Q: What chemical problem does this site on ParE, a plasmid stabilization system protein from Bacteroidota, pose for an antibody?

A: Its helices and neighbouring strand mix hydrophobic side chains with charges of both signs, so a binder must cover greasy surface without stranding charged groups. All structures and outcomes here come from computational prediction, not measurement.

Q: The target sequence is: MNYRLVILPKAKAEMADAVDWYELQQTKLGKRFISCVDKLFNIILKNPFQFSEKTPPFREALVSKFPYLIIYQINGNEIIVYSVFHTSQNPESWQNL

The starting Fv is: VH: QVQLQESGPGLVEPSGTLSLTCAVSGGSVSDPPPWTWVRQTPGTGLEWIGEIFTGRYRNYNPSLKSRVTISVDKSKNQFSLKLSSVIAADTAAYYCARVRYSKGKVDYWGQGTLVTVSS VL: DIQMTQSPSSLSASVGDRVSITCRASQNIESDLNWYQQKPGKAPKLLINAGKNLTSGVPSRVSGSGSGTDFTLTISSLQSEDFATYYCQQIYGPPWTFGQGTKVEIK

Co-folded model of the target and the binder:
């Protein structure tokens, strides 16, 4: 089945904020962050069911090398990304979507 | 400061292809936040056309999806809009923008360009 | 698509007036609503993000309130630069639909 990625505004905002923060820490670190997120999006697109529904109906996937989770749901042929969430933050920030 | 400028033909024949380019400075079209096309008509008001995120992830308004393509030219730091099979209802002011959904942050918009579909 | 209905379509007001513009969503959009100001010949300018978050550089006389389906933009003391058209936009689910606009005119 060919899946399509739909990244919601909250997730896009979180990614943009993370890039800004990492670029302040080190030049090009924000680009490395986006590269790792992109790799995980591709893994999810290949088999979106491989990551468990920790909080049903939402699935969590951990970004390699960065303390971020991609929070997503499968809806038909769409993979809806609700949040790109920093693991040290309170998970209630996305569980109240 | 991020600056955006639309360019392209202001007149398109019916059934032709509307083609616009947005030149970006002060940011990279390959980076967040999304790079967006919006249009405005007196009849339909403001309408989100679509966006491209990180140069890879395209999302289009379903009403236009079959006719629309948004693409990125990384070497020129530009993103573009193509709308095929145009009709009179596609006459509008077209804006490119960088829309940031983060609290308290500003968007950046181009000046807009009028495209007329003439018979 | 989520439909956004603004009221009124236009209003006339004087400098110093308090004005309120409403926006109603066809479904619950939580607080995922933006407000824009547009002056003739200019691109829209973001005023408020996600219901109530004032954008940098926007004066404090501008405020947003509401959640769910009903939202209000308030300008507590209208200034000459506030005469413009105002749009809401939902950012809850694609496509990101706008209201039809509210024109605020000088009386």
């Amino acid at each position: 089945m060919n899946y399509r990625l739909v990244i919601l505004p909250k997730a896009k905002a979180e990614m943009a904020d993370a890039v800004d923060w990492y670029e302040l820490q080190q030049t090009k670190l924000g680009k490395r962050f986006i590269s790792c997120v992109d790799k995980l999006f591709n893994i999810i697109l290949k088999n979106p069911f491989q990551f468990s529904e920790k909080t049903p109906p939402f699935r969590e996937a951990l970004v390699s090398k960065f303390p971020y989770l991609i929070i997503y749901q499968i809806n038909g042929n769409e993979i809806i990304v609700y949040s790109v969430f920093h693991t040290s933050q309170n998970p209630e920030s996305w569980q109240n979507l | 400061q991020v600056q955006l400028q639309e360019s392209g033909p202001g007149l398109v024949e019916p059934s032709g292809t509307l083609s616009l380019t947005c030149a970006v400075s002060g940011g990279s079209v390959s980076d967040p936040p999304p790079w967006t096309w919006v249009r405005q008509t007196p009849g339909t008001g403001l309408e989100w056309i679509g966006e491209i995120f990180t140069g890879r992830y395209r999302n289009y308004n379903p009403s236009l999806k079959s006719r629309v393509t948004i693409s990125v030219d990384k070497s020129k730091n530009q993103f573009s809009l193509k709308l095929s099979s145009v009709i009179a209802a596609d006459t509008a002011a077209y804006y490119c923008a960088r829309v940031r959904y983060s609290k308290g942050k500003v968007d950046y918009w181009g000046q807009g360009t009028l495209v007329t579909v003439s018979s | 698509d989520i439909q956004m209905t603004q009221s009124p379509s236009s209003l006339s007001a004087s400098v110093g007036d308090r004005v309120s513009i409403t926006c109603r969503a066809s479904q619950n959009i939580e607080s995922d609503l933006n407000w824009y100001q547009q002056k003739p010949g200019k691109a829209p300018k973001l005023l408020i993000n996600a219901g109530k978050n004032l954008t940098s550089g926007v004066p404090s006389r501008v405020s947003g309130s509401g959640s769910g389906t009903d939202f209000t933009l308030t300008i507590s003391s209208l200034q000459s630069e506030d005469f413009a058209t105002y749009y809401c936009q939902q950012i809850y689910g694609p496509p990101w639909t706008f209201g039809q606009g509210t024109k605020v005119e000088i009386k």

How are residues labelled?

A: Antibody residues carry HC or LC, for heavy or light chain, and are numbered sequentially along each. Unprefixed residues are the target's. Each mutant is compared with the parent, the best design so far.

Q: What does HC F53Q/Y57V do?

A: Both sit in CDR-H2. HC F53 packs against I7, K12 and M15, while HC Y57 lies on L5, I7 and F41 and hydrogen-bonds to D38. The mutant is expected to be a much weaker binder, with no reliable bound structure. Losing two rings from a hydrophobic patch is the likely cause, though their shares cannot be separated.

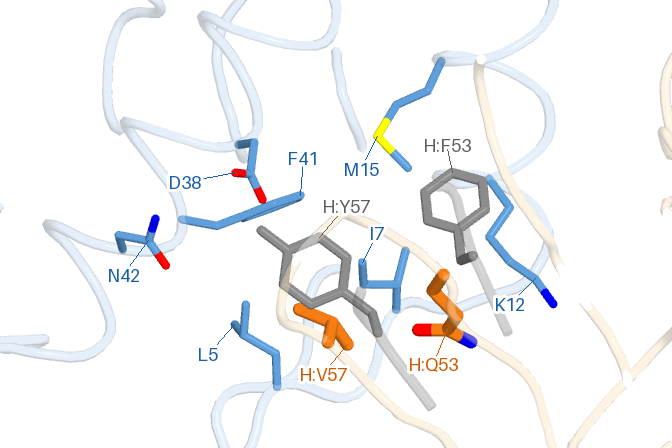
HC F53Q/Y57V near L5, I7, K12, M15, D38, F41 and N42, with old side chains gray, new ones orange and target residues blue. These views use one predicted model apiece and draw its polar contacts as dashes; the text goes by what most predictions agree on, which may be fewer bonds.

Q: And HC Y57L/S102A?

A: Alongside the tyrosine, this replaces HC S102 in CDR-H3, which hydrogen-bonds to D17 and the A13 backbone. The pair is predicted to be very harmful. No dependable pose emerges. Neither new side chain can hydrogen-bond, and either loss might matter.

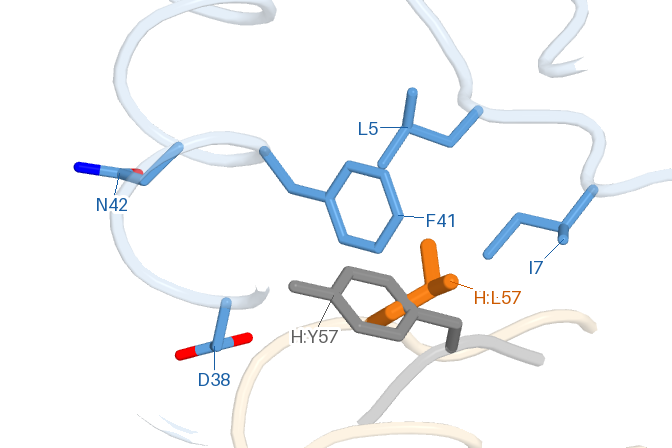
HC Y57L with L5, I7, D38, F41 and N42.

Q: What about HC R100G?

A: This CDR-H3 arginine rests on A16 and forms salt bridges with D17 and D20. With glycine, a far weaker binder is expected. Its placement is uncertain; besides removing those contacts, glycine may make the loop too flexible.

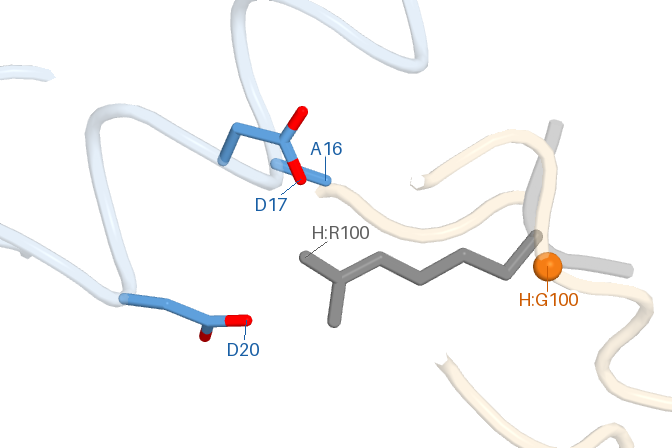
HC R100G with A16, D17 and D20.

Q: How does HC S102K fare?

A: It gives up the serine hydroxyl that meets A13 and D17, and is predicted to be strongly harmful. No convincing complex forms in the model. Lysine could pair with D17 in principle, but is probably too long for a spot so near the target's backbone.

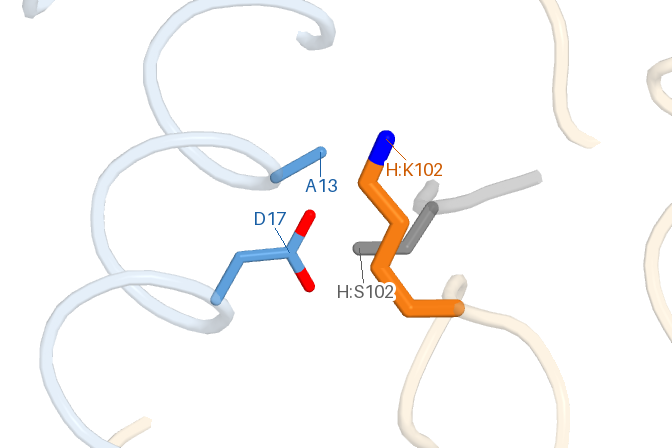
HC S102K with A13 and D17.

Q: What happens with HC F53L?

A: The ring against I7, K12 and M15 becomes a branched aliphatic group. This mutant is expected to be a much weaker binder. Its pose is unreliable, suggesting that hydrophobicity alone cannot replace a broad, flat ring.

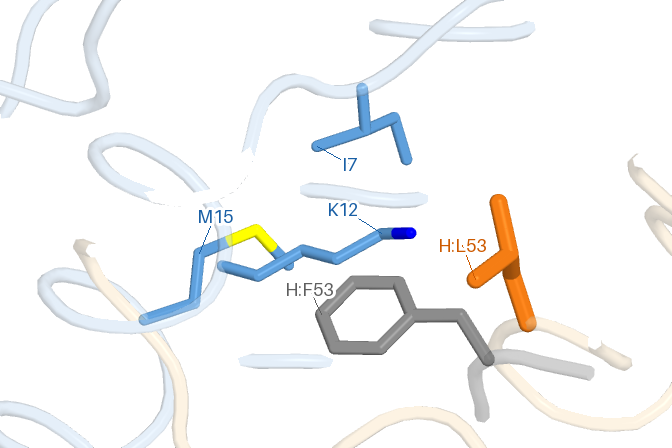
HC F53L laid onto the parent's pose, with I7, K12 and M15.

Q: And HC R100N?

A: Again the arginine's contacts with A16, D17 and D20 are at stake. The replacement is predicted to be harmless, and the parent stays. Asparagine makes no lasting target contact, but HC K105 gains a salt bridge to D20. The arginine thus seems dispensable if a neighbour covers the acid, and glycine's problem may lie in loop shape.

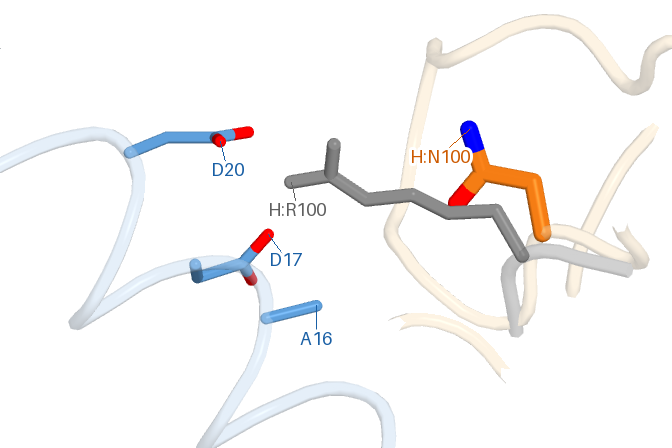
HC R100N with A16, D17 and D20.

Q: What of HC T54Y/R100V?

A: HC T54 in CDR-H2 touches I34, and the arginine bridges to D17 and D20. Together the replacements are predicted to be severely harmful. The model finds no trustworthy pose. Tyrosine might crowd the helix, or valine might distort CDR-H3; neither is isolated.

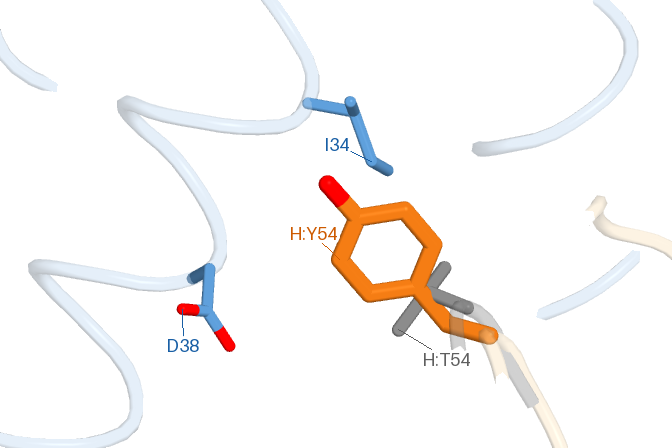
HC T54Y with I34 and D38.

Q: What does HC Y57W do?

A: The tyrosine covers L5, I7 and F41 and bonds to D38. The mutant is expected to be a stronger binder and becomes the parent. Tryptophan keeps those contacts and also reaches N42 and L45. Its larger ring probably covers the patch more fully, while its NH can still donate a hydrogen bond.

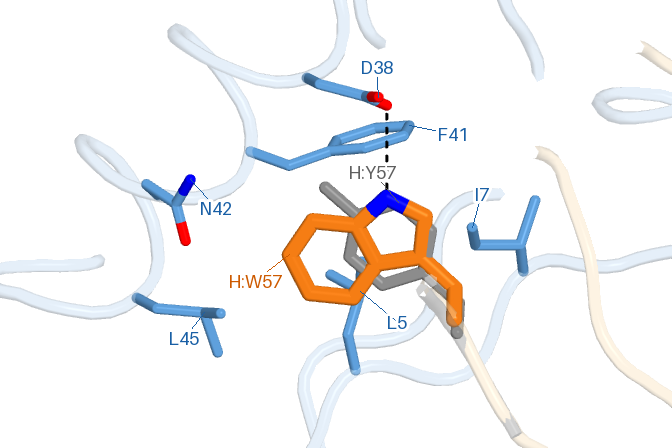
HC Y57W with L5, I7, D38, F41, N42 and L45.

Q: And LC I91L?

A: This CDR-L3 isoleucine sits against P9. Leucine is predicted to be helpful and is carried forward. It touches the same proline, while HC Y101 loses contact with K12. The contacts do not explain the gain, though different branching may fit better.

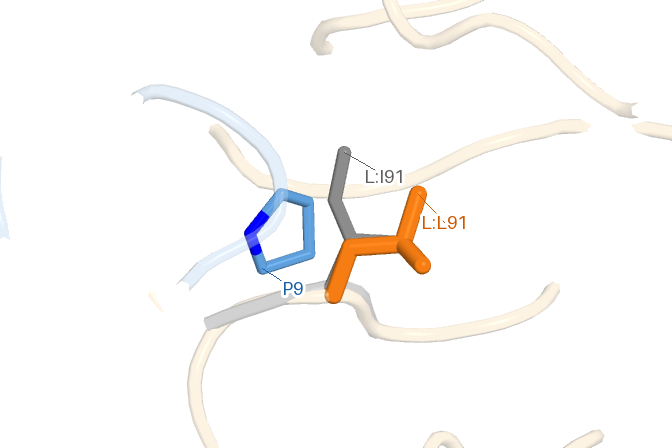
LC I91L with P9.

Q: What about HC R56F with LC Y92G?

A: In this parent, HC R56 in CDR-H2 lies against D38, and LC Y92 in CDR-L3 only grazes L8. A much weaker binder is expected. Phenylalanine still meets D38 and glycine has no consistent contact, while HC Y101 regains K12 and LC P94 reaches V6. A nonpolar ring is a poor partner for aspartate, but glycine could also loosen CDR-L3.

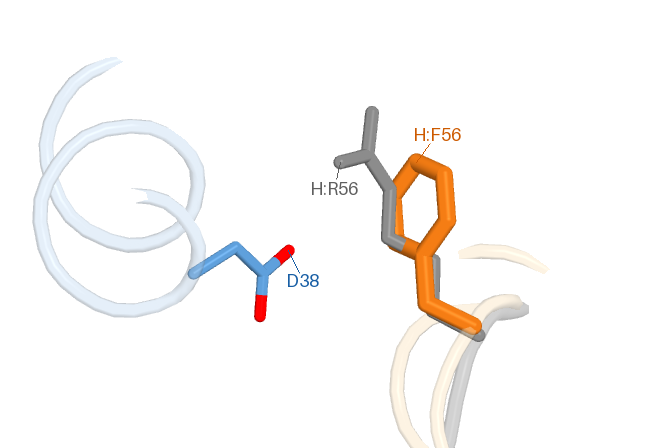
HC R56F with D38.

Q: How does LC Y92F fare?

A: It removes the hydroxyl from the ring brushing L8. The change is predicted to be harmless but is not kept. Phenylalanine makes the same glancing contact, so the hydroxyl apparently contributes little.

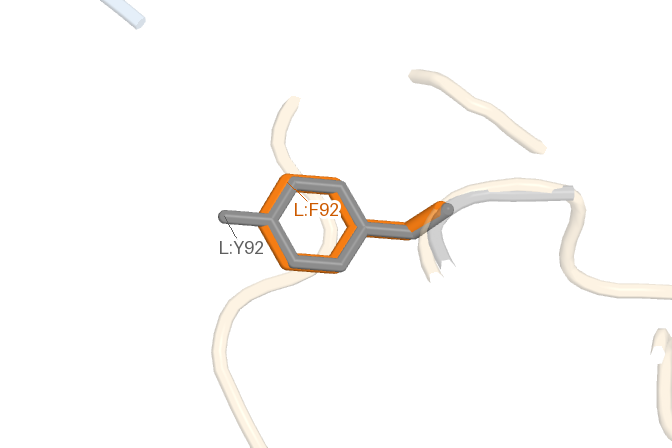
LC Y92F, with no target residue near enough to be drawn.

Q: And HC P32V?

A: This CDR-H1 proline nestles against M15, A16, V19 and I34. Predicted binding is about unchanged, so the parent stands. Valine touches the same residues, suggesting that either compact nonpolar group serves. Elsewhere, HC N59 bonds to the I7 backbone and HC Y101 meets K12, while HC T54 loses a hydrogen bond to D38.

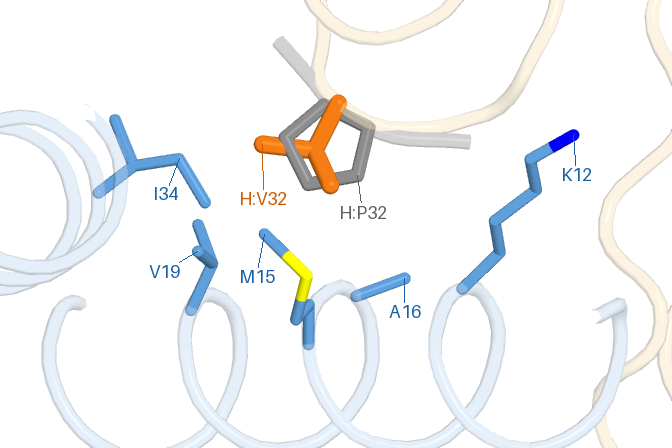
HC P32V with K12, M15, A16, V19 and I34.

Q: What happens with HC F53V?

A: Valine takes the place of the ring on I7, K12 and M15, and is predicted to be very harmful. The binding mode becomes uncertain. Like leucine, it probably cannot fill the space.

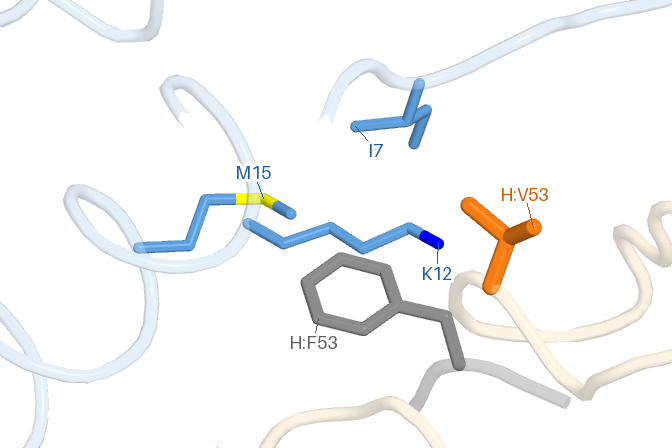
HC F53V with I7, K12 and M15.

Q: And HC F53Y?

A: This adds a hydroxyl to that same ring. The mutant is expected to be a far weaker binder. Tyrosine still touches I7, K12 and M15, and HC Y101 regains K12, so the contacts offer no explanation. Perhaps the hydroxyl is crowded or buried without a partner, in a pocket closely matched to phenylalanine.

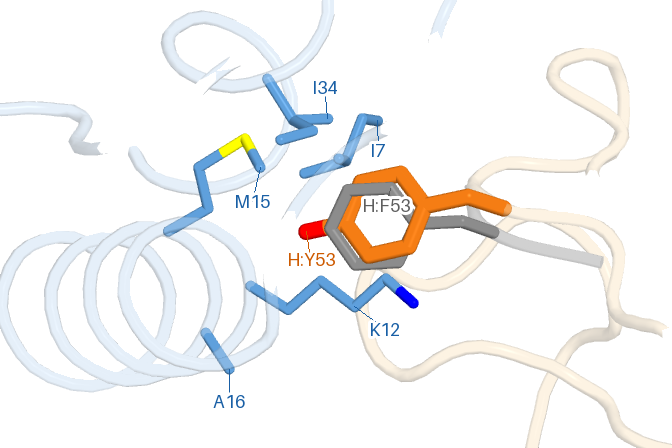
HC F53Y with I7, K12, M15, A16 and I34.

Q: What does HC P33Y/P34D do?

A: In CDR-H1, HC P33 skims A16 and HC P34 lies against K12. The pair is predicted to be helpful and is kept. Tyrosine packs properly on A16, and aspartate keeps the K12 contact while adding a salt bridge. HC Y101 returns to K12, though HC T54 lets go of I34 and D38. Fuller packing and charge pairing are both plausible causes, and neither replacement can take sole credit.

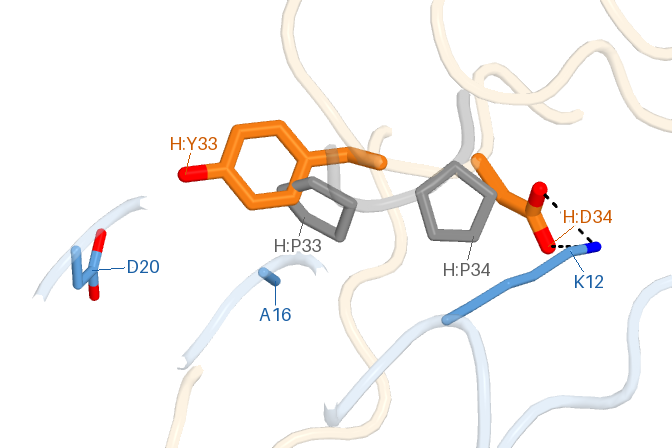
HC P33Y/P34D with K12, A16 and D20.

Q: Which design is best overall?

A: The one combining HC P33Y/P34D/Y57W with LC I91L. Its modelled interface is confident, and it is expected to be a much stronger binder than the start.

Its sequence is: VH: QVQLQESGPGLVEPSGTLSLTCAVSGGSVSDPYDWTWVRQTPGTGLEWIGEIFTGRWRNYNPSLKSRVTISVDKSKNQFSLKLSSVIAADTAAYYCARVRYSKGKVDYWGQGTLVTVSS VL: DIQMTQSPSSLSASVGDRVSITCRASQNIESDLNWYQQKPGKAPKLLINAGKNLTSGVPSRVSGSGSGTDFTLTISSLQSEDFATYYCQQLYGPPWTFGQGTKVEIK

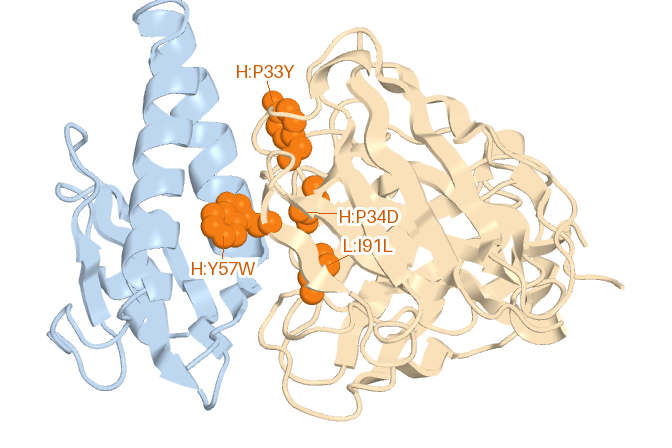
The final complex, with the target pale blue, the binder pale orange and side chains that differ from the start as orange spheres.

Q: What does this target want from a binder?

A: The predictions favor an aromatic core: phenylalanine at HC 53 against I7, K12 and M15, and tryptophan at HC 57 spanning L5, I7, F41 and L45 while bonding to D38. They favor a compact nonpolar residue at HC 32, leucine at LC 91 beside LC W96 on P9, and tyrosine with aspartate at HC 33 and 34.

Around that core, the favored design pairs charges: HC D34 and HC E51 with K12, HC R56 with D38, and HC R100 with D17 and D20, although asparagine is tolerated there. The small HC S102 bonds to D17.

The predictions argue against leucine, valine or tyrosine at HC 53, glycine at HC 100 and lysine at HC 102. Smaller residues at HC 57, tyrosine at HC 54 and phenylalanine at HC 56 are suspect too, but appear only alongside other replacements.